# Minibinder design against a HigA family antidote protein

The target is a bacterial HigA family addiction module antidote protein. Its site combines a hydrophobic patch, a cluster of glutamates and several arginines.

Target sequence: MVRIPTHRQPTPPGEMLLEEFLLPMSITQRQLADAIHVPYQRINEIVNGRRGITPATALRLAKFFEVSPDFWMNLQLRWDLYQAQQSESHGLQNNKKQGACPHRQNSKWQFW

Starting design, a 90-residue helical minibinder: MTLEEAIKELRKLIEEVGPEKIAEVADILHRKRKKLKNEELARDLSDFFVEVLSGKPRKAMGMSDEELIKHFKIIKKIIEEAIKEIEEEQ

The two are predicted to dock like this:
């Protein structure tokens, strides 16, 4: 039941990590990287929006913050789907709304 | 009211949302926080939300009860408004 905003870009996952977690807790990016055993560059790229949160990183963040890995993955999923929707808007408009059942035989990659 | 009671009330509100919608609540709250002109209130909103999501209270343990209670009623209302936005989008 993950919903994609249609009228506004969702908050990037790295912005959420920095502004709602790290800054309020007075945790530096280097301290986080050290604590979860990843390179500093990886944290910096995530925070700056140059790298997405992978499942491996989400698990490490979840352990450190004691927040479900689903939280981080859903932030990333909403971001990725929004970006894909914007890039594919012409192709999606050309796909007819095929009633309630778009999954016709083994073709399940193009429908939501 | 104590910090523990405040966290418990907010946790109840968030638990009613369901785990699959928590990222959406966080997004709405992030946007609402950035519009707040009171920086102390904005910081407290982040602290409460993270504390509610986390299994370990971290920053809120350092705040006095008076400081926390000052903004609790406003923060609760902001969170309730965010949840209502999600419910109205059904």
């Amino acid at each position: 039941m993950v919903r994609i905003p249609t009228h506004r870009q969702p908050t990037p996952p790295g912005e959420m990590l920095l502004e709602e977690f790290l800054l309020p807790m007075s945790i530096t990016q280097r301290q986080l990287a050290d604590a979860i055993h990843v390179p500093y560059q990886r944290i910096n790229e995530i925070v700056n929006g140059r790298r997405g949160i992978t499942p491996a990183t989400a698990l490490r963040l979840a352990k450190f913050f004691e927040v479900s890995p689903d939280f981080w993955m859903n932030l990333q999923l909403r971001w990725d789907l929004y970006q894909a929707q914007q890039s594919e808007s012409h192709g999606l408009q050309n796909n007819k709304k095929q009633g309630a059942c778009p999954h016709r035989q083994n073709s399940k990659w193009q429908f939501w | 009211m104590t910090l523990e009671e405040a966290i418990k009330e907010l946790r109840k509100l968030i638990e009613e949302v369901g785990p699959e919608k928590i990222a959406e609540v966080a997004d709405i709250l992030h946007r609402k926080r950035k519009k707040l002109k009171n920086e102390e209130l904005a910081r407290d909103l982040s602290d409460f939300f993270v504390e509610v999501l986390s299994g370990k209270p971290r920053k809120a343990m350092g705040m006095s009860d008076e400081e926390l209670i000052k903004h609790f009623k406003i923060i609760k209302k902001i969170i309730e408004e965010a949840i209502k936005e999600i419910e109205e989008e059904q």

The binder's helix 2 runs from target Arg3, Arg8 and Arg78 to target Glu15, Glu19 and Glu20, while helix 3 faces target Phe21, Met25 and Phe71. Residues are the binder's unless marked as the target's. All structures and effects on binding are computed estimates, not measurements.

1. Serine in place of Asp44, glycine in place of Ser46 and proline in place of both Val50 and Arg58 are predicted to be unfavorable for binding. Position 46 loses its hydrogen bond to target Glu20. Pro50 still meets target Phe21 and Met25, but may strain helix 3. The starting sequence remains the working design.

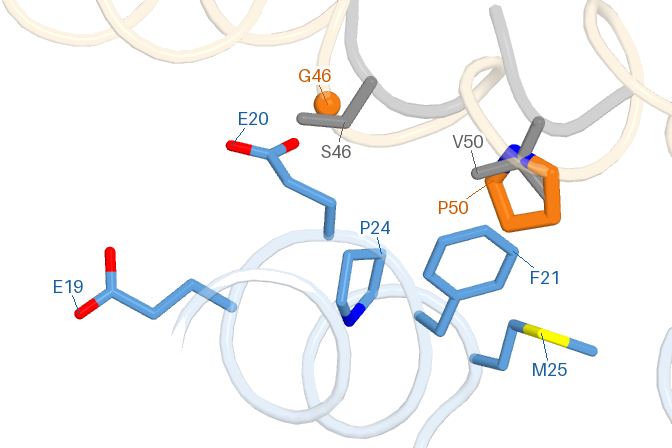
Proline in place of Val50 and glycine in place of Ser46 near target Glu20, Phe21 and Met25, with old side chains gray, new ones orange and target residues blue. Throughout, dashed lines are the polar contacts of just the one model drawn; the text follows the consensus of the predictions, so the two can differ.

2. Computed for lysine in place of Arg31, glycine in place of Arg58 and glutamine in place of Glu89: essentially unaltered binding. Position 31 trades a like-charge contact with target Arg8 for a hydrogen bond to the backbone of target Gln9. Position 89 still binds target Arg3 through its backbone, which needs no particular side chain. Nothing is carried forward.

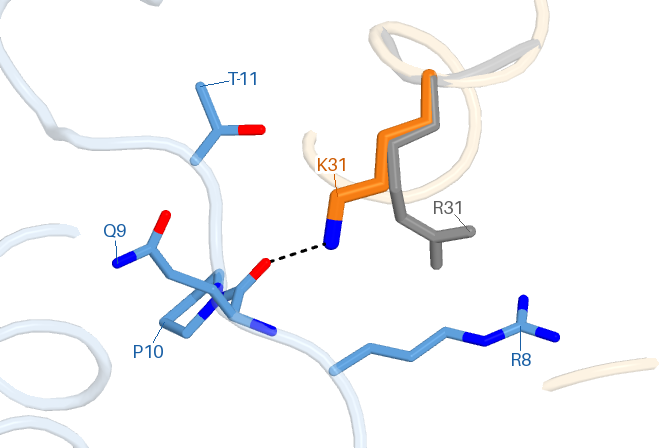
Lysine in place of Arg31, near target Arg8 and Gln9.

3. If we introduce lysine in place of Ile22, leucine in place of both Ala23 and Arg58, and glutamine in place of Asp27, we expect much looser binding. Asp27 forms salt bridges with target Arg8 and Arg78 and hydrogen bonds with target Thr11. Of these polar links, neutral glutamine retains only a hydrogen bond to target Arg78, a plausible cost. The set is dropped.

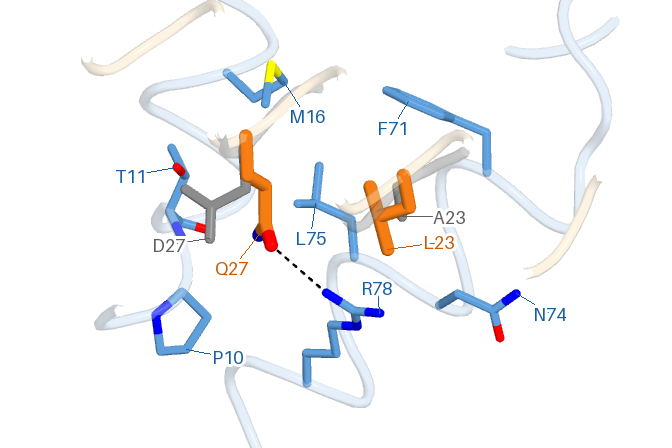
Glutamine in place of Asp27 and leucine in place of Ala23, near target Thr11, Leu75 and Arg78.

4. With aspartate in place of Glu24, lysine in place of His30, phenylalanine in place of Arg58 and isoleucine in place of Lys59, predicted affinity falls sharply. His30 hydrogen-bonds to target Glu15 and Glu20, whereas lysine forms salt bridges with target Glu15 and Glu19. Charge may be a poor replacement for the ring's bonding geometry. The working design stands.

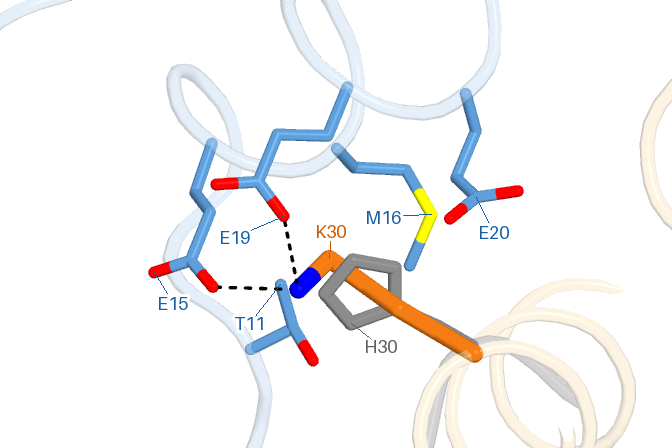
Lysine in place of His30, near target Glu15, Glu19 and Glu20.

5. Methionine in place of Ile22, tyrosine in place of Arg31, histidine in place of Val50 and glutamine in place of Ile86 are predicted to be strongly unfavorable. Position 50 loses target Phe21, and position 22 now only grazes target Phe71. Poorer coverage of the hydrophobic patch may be responsible. None is kept.

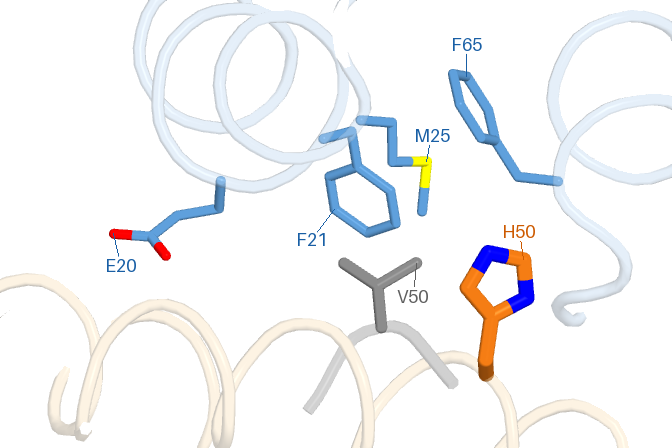
Histidine in place of Val50, near target Phe21 and Met25.

6. Computed for leucine in place of both Glu24 and Ile86, and isoleucine in place of Arg33: much weaker binding. Hydrocarbon side chains cannot reproduce the salt bridges from Glu24 to target Arg3 or from Arg33 to target Glu19 and Glu20, which probably loosens both ends of helix 2. The set is discarded.

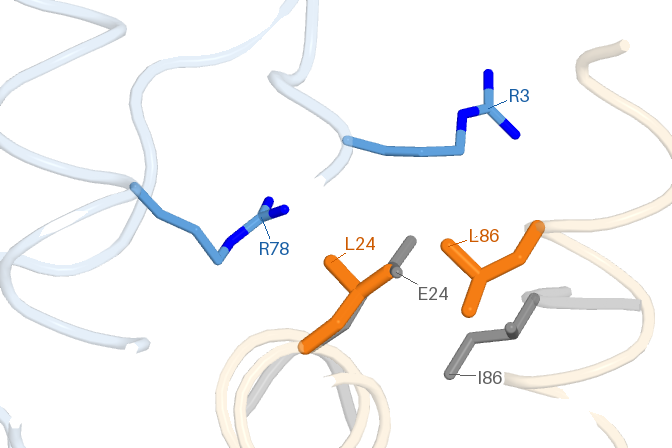
Leucine in place of Glu24 and Ile86, near target Arg3 and Arg78.

7. If we introduce phenylalanine in place of Asp27, glutamine in place of Asp47 and tyrosine in place of Lys59, modelled binding is far looser. The ring at 27 lies against target Pro10, Met16 and Leu75 but gives up the aspartate's salt bridges and hydrogen bonds. Packing apparently does not compensate, and the working design is unchanged.

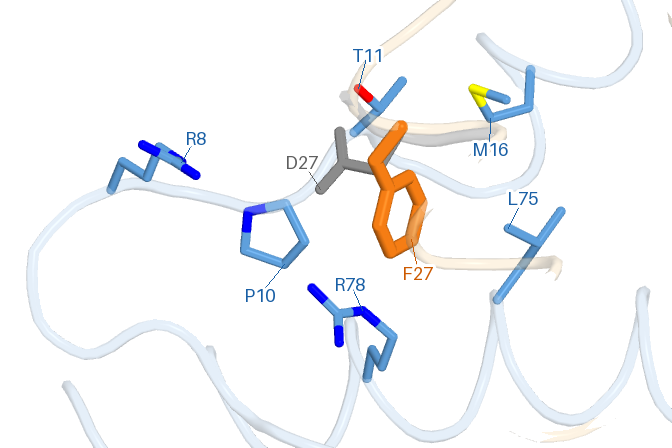
Phenylalanine in place of Asp27, near target Arg8, Thr11 and Arg78.

8. With tyrosine in place of Glu24, lysine in place of His30, asparagine in place of Ser46 and tryptophan in place of Glu89, predicted affinity falls. Both new aromatic residues reach target Ile4, but the His30 hydrogen bonds disappear, and positions 24, 33 and 34 give up salt bridges. These polar losses may outweigh the added packing. Nothing is retained.

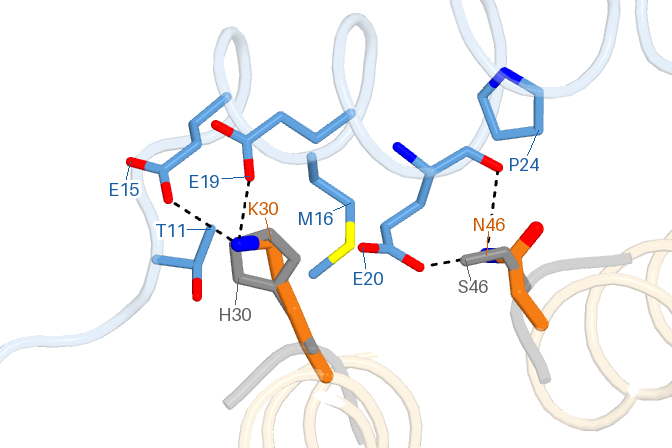
Lysine in place of His30 and asparagine in place of Ser46, near target Glu15, Glu20 and Pro24.

9. Glutamate in place of Leu13, methionine in place of Ser54 and valine in place of Ile86 are predicted to be favorable. Where serine only skims the target, methionine settles against target Met25, Phe65 and Val67, a reasonable fit for a flexible nonpolar chain. Position 13 stays off the interface, and position 86 keeps its backbone bond to target Arg3. No single substitution can be credited, and all three enter the working design.

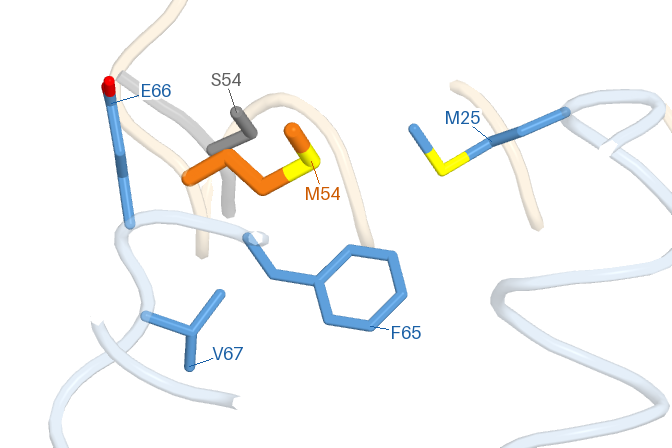
Methionine in place of Ser54, near target Met25, Phe65 and Val67.

10. Computed for alanine in place of Glu20, methionine in place of Glu24, tyrosine in place of Arg31 and isoleucine in place of Arg33: weaker binding. Binder position 20 releases target Met1, and the salt bridges at 24 and 33 vanish as in round 6, again suggesting that these charges matter. The set is dropped.

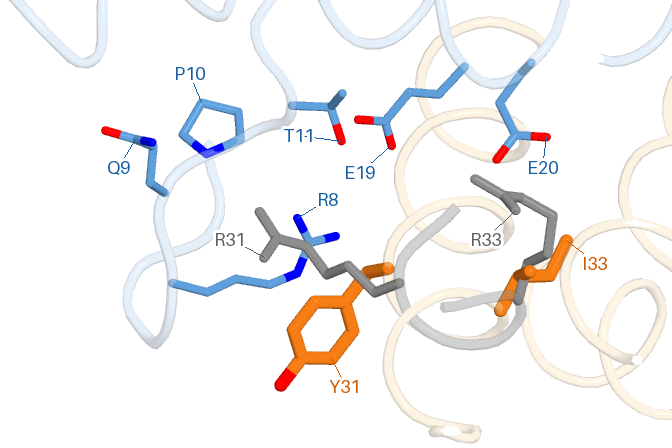
Tyrosine in place of Arg31 and isoleucine in place of Arg33, near target Arg8, Glu19 and Glu20.

11. If we introduce leucine in place of Pro19, phenylalanine in place of Asp27 and tyrosine in place of Lys56, we expect much looser binding. The variant cannot be placed reliably, so its contacts are unknown. Losing the charge pairs of Asp27 with target arginines and of Lys56 with target Glu66 may contribute. None is adopted.

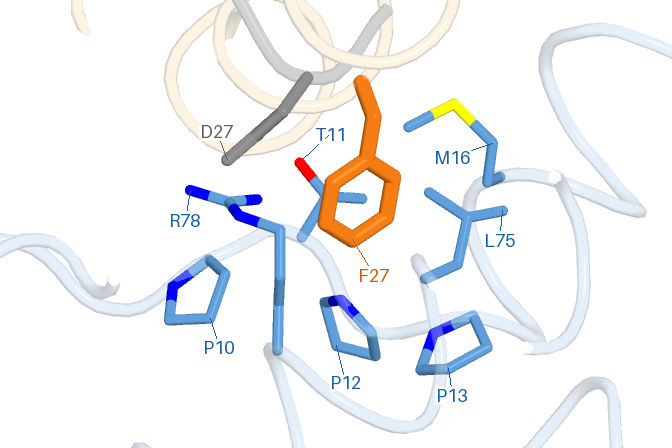
Phenylalanine in place of Asp27, overlaid on the earlier design's pose near target Thr11 and Arg78.

12. With serine in place of Ala26, tyrosine in place of Asp27, methionine in place of Leu53 and aspartate in place of Glu89, predicted affinity falls steeply. Position 26 loses target Met16, and Tyr27 offers only packing. New salt bridges to target Arg8 and Arg78 form elsewhere, yet seem unable to replace those of Asp27. The working design stands.

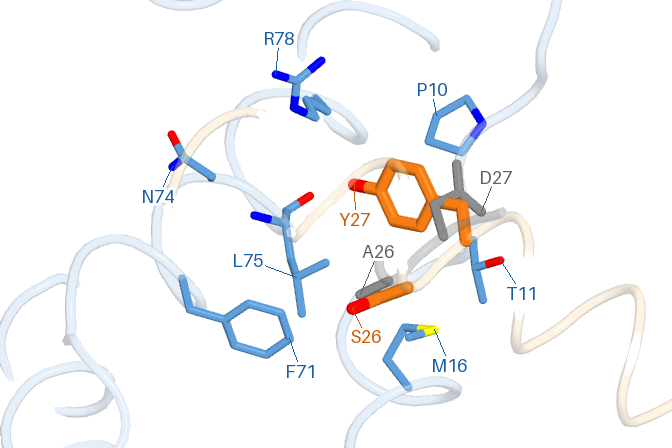
Tyrosine in place of Asp27 and serine in place of Ala26, near target Thr11, Phe71 and Arg78.

13. Isoleucine in place of Ala23, lysine in place of His30, methionine in place of Val50 and glutamate in place of Val86 are predicted to be highly unfavorable. No dependable binding arrangement emerges. Crowding where Ala23 meets target Asn74 and Leu75, or losing the His30 hydrogen bonds, are only possible causes. Nothing is kept.

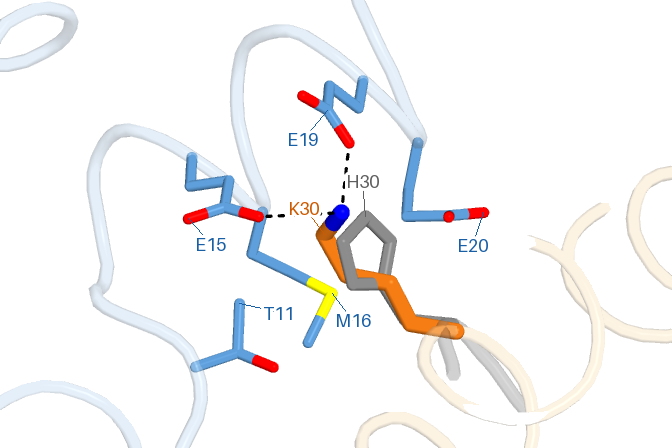
Lysine in place of His30, with target Glu15, Met16 and Glu20.

14. Computed for valine in place of Ala26, lysine in place of Arg33 and tyrosine in place of Lys56: much weaker binding. Salt bridges to target Glu19 and Glu66 are lost, but Lys33 still pairs with target Glu20 and Val26 still meets target Met16 and Phe71. The contacts do not clearly explain so large a drop. The set is discarded.

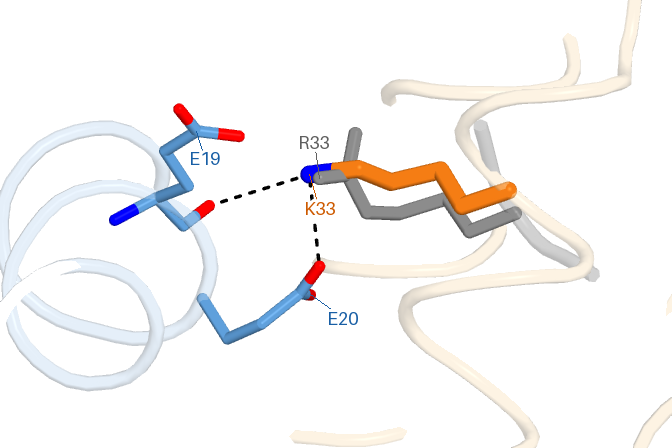
Lysine in place of Arg33, near target Glu19 and Glu20.

15. If we introduce isoleucine in place of both Val17 and Leu41, and serine in place of Met54, modelled binding holds about steady. Neither isoleucine engages the target. Serine leaves the hydrophobic patch for target Glu66, while Ile22 regains target Phe71. Methionine therefore seems dispensable here, although the working design retains it and takes none of these substitutions.

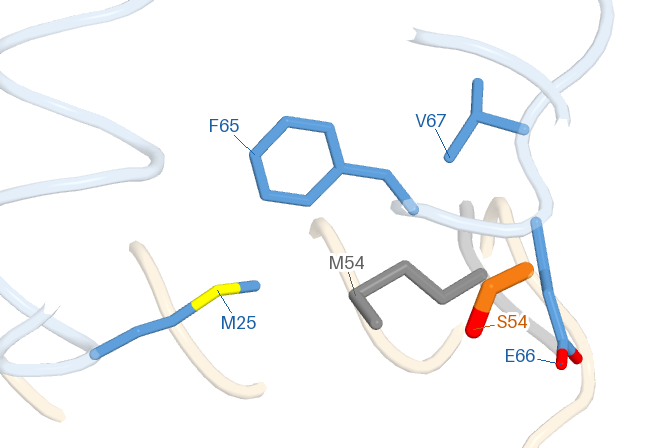
Serine in place of Met54, near target Phe65, Glu66 and Val67.

16. With glutamate in place of Pro19, serine in place of Asp47 and lysine in place of Glu89, predicted affinity stays roughly where it was. The new glutamate hydrogen-bonds to target Ser68 but approaches the like charge of target Asp70, effects that may cancel. Positions 47 and 89 make only glancing contact. Nothing is carried forward.

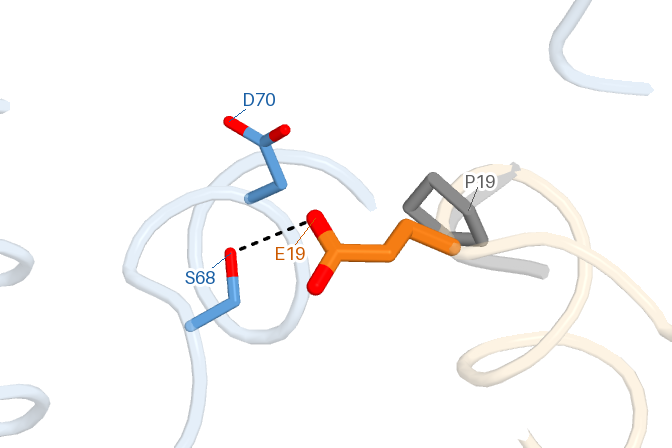
Glutamate in place of Pro19, near target Ser68 and Asp70.

17. Tyrosine in place of both His30 and Arg43, and aspartate in place of Arg33, are predicted to be strongly unfavorable. The binder's placement becomes uncertain. Judging from the earlier contacts, tyrosine may be too large for the His30 site, and aspartate at 33 would be repelled by target Glu19 and Glu20. The set is dropped.

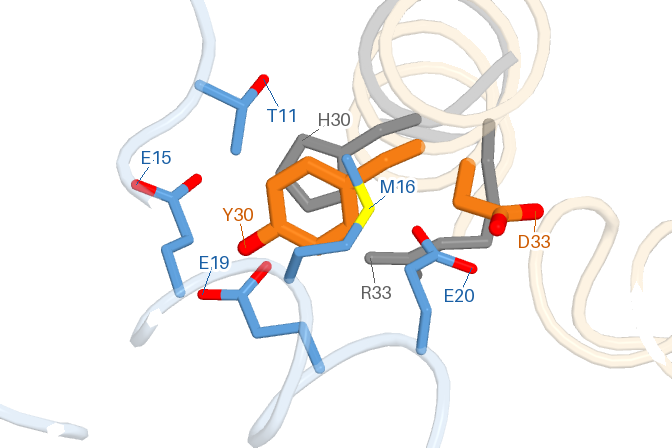
Tyrosine in place of His30 and aspartate in place of Arg33, overlaid on the earlier design's pose near target Glu15, Glu19 and Glu20.

18. Computed for glutamine in place of Glu24, phenylalanine in place of Arg43, tryptophan in place of Leu53 and arginine in place of Gln90: far weaker binding. Tryptophan keeps target Val67 and Phe71 and adds target Phe21, but its bulk may be hard to accommodate. Position 24 also loses its salt bridge to target Arg3. None is retained.

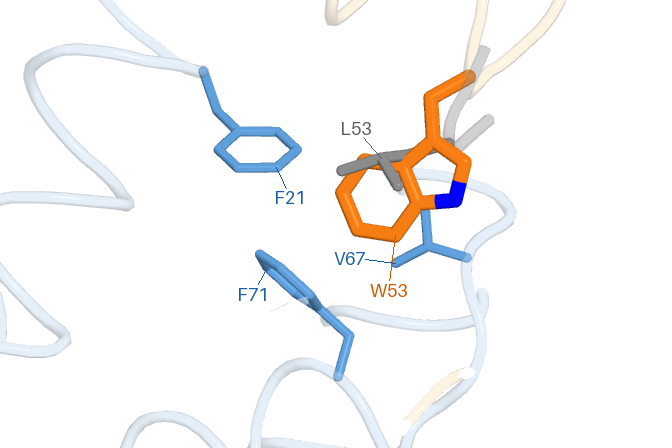
Tryptophan in place of Leu53, near target Phe21, Val67 and Phe71.

19. If we introduce glycine in place of Ser46, proline in place of Arg58, glutamate in place of Met61 and valine in place of Met63, we expect tighter binding. The contacts do not explain this: position 46 loses its hydrogen bond to target Glu20, Arg33 trades its salt bridge with target Glu19 for a bond to that residue's backbone, and the three loop positions make no lasting contact. Gly46 and Pro58 also appear in round 1, which casts suspicion on Pro50 or Ser44 there. All four substitutions are kept.

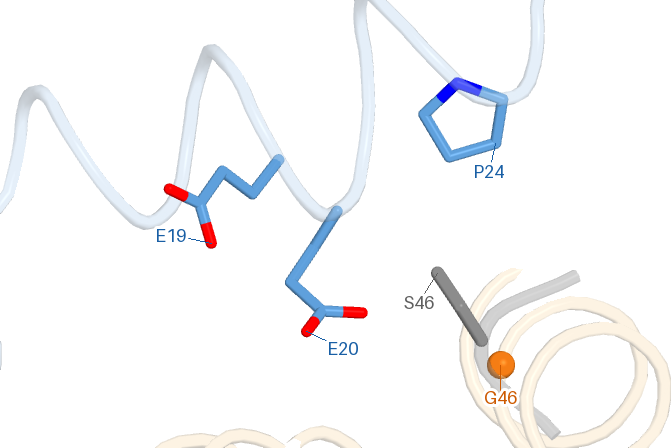
Glycine in place of Ser46, near target Glu19, Glu20 and Pro24.

The best design overall combines rounds 9 and 19. It is predicted to bind better than the start, with a confidently modelled interface.

Final sequence: MTLEEAIKELRKEIEEVGPEKIAEVADILHRKRKKLKNEELARDLGDFFVEVLMGKPPKAEGVSDEELIKHFKIIKKIIEEAIKEVEEEQ

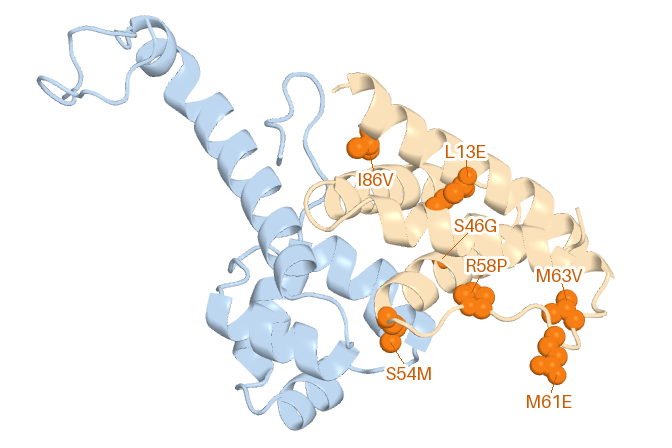
The final complex, with the target pale blue, the binder pale orange and side chains that differ from the start as orange spheres.

## What this target wants from a binder

Every round changes several residues, so preferences at single positions are inferences. On helix 2, the predictions favor matched charges: Glu24 for target Arg3, Asp27 for target Thr11 and Arg78, and Arg33 and Lys34 for the target's glutamate cluster. Between them, His30 supplies both packing and hydrogen bonds, while small alanines at 23 and 26 fit against target Leu75 and Phe71.

On helix 3, the predictions favor moderately sized nonpolar side chains: Val50 on target Phe21, Leu53 on target Val67 and Phe71, and Met54 on target Met25 and Phe65, though serine also seems tolerated at 54. Position 86 holds target Arg3 through its backbone, and positions 58 and 89 appear permissive.

The predictions argue against neutral or aromatic residues at 27, lysine or tyrosine at 30, removing the charge at 24 or 33, and extra bulk at 23, 26, 50 or 53. They favor preserving the polar network of helix 2 over trading it for more packing.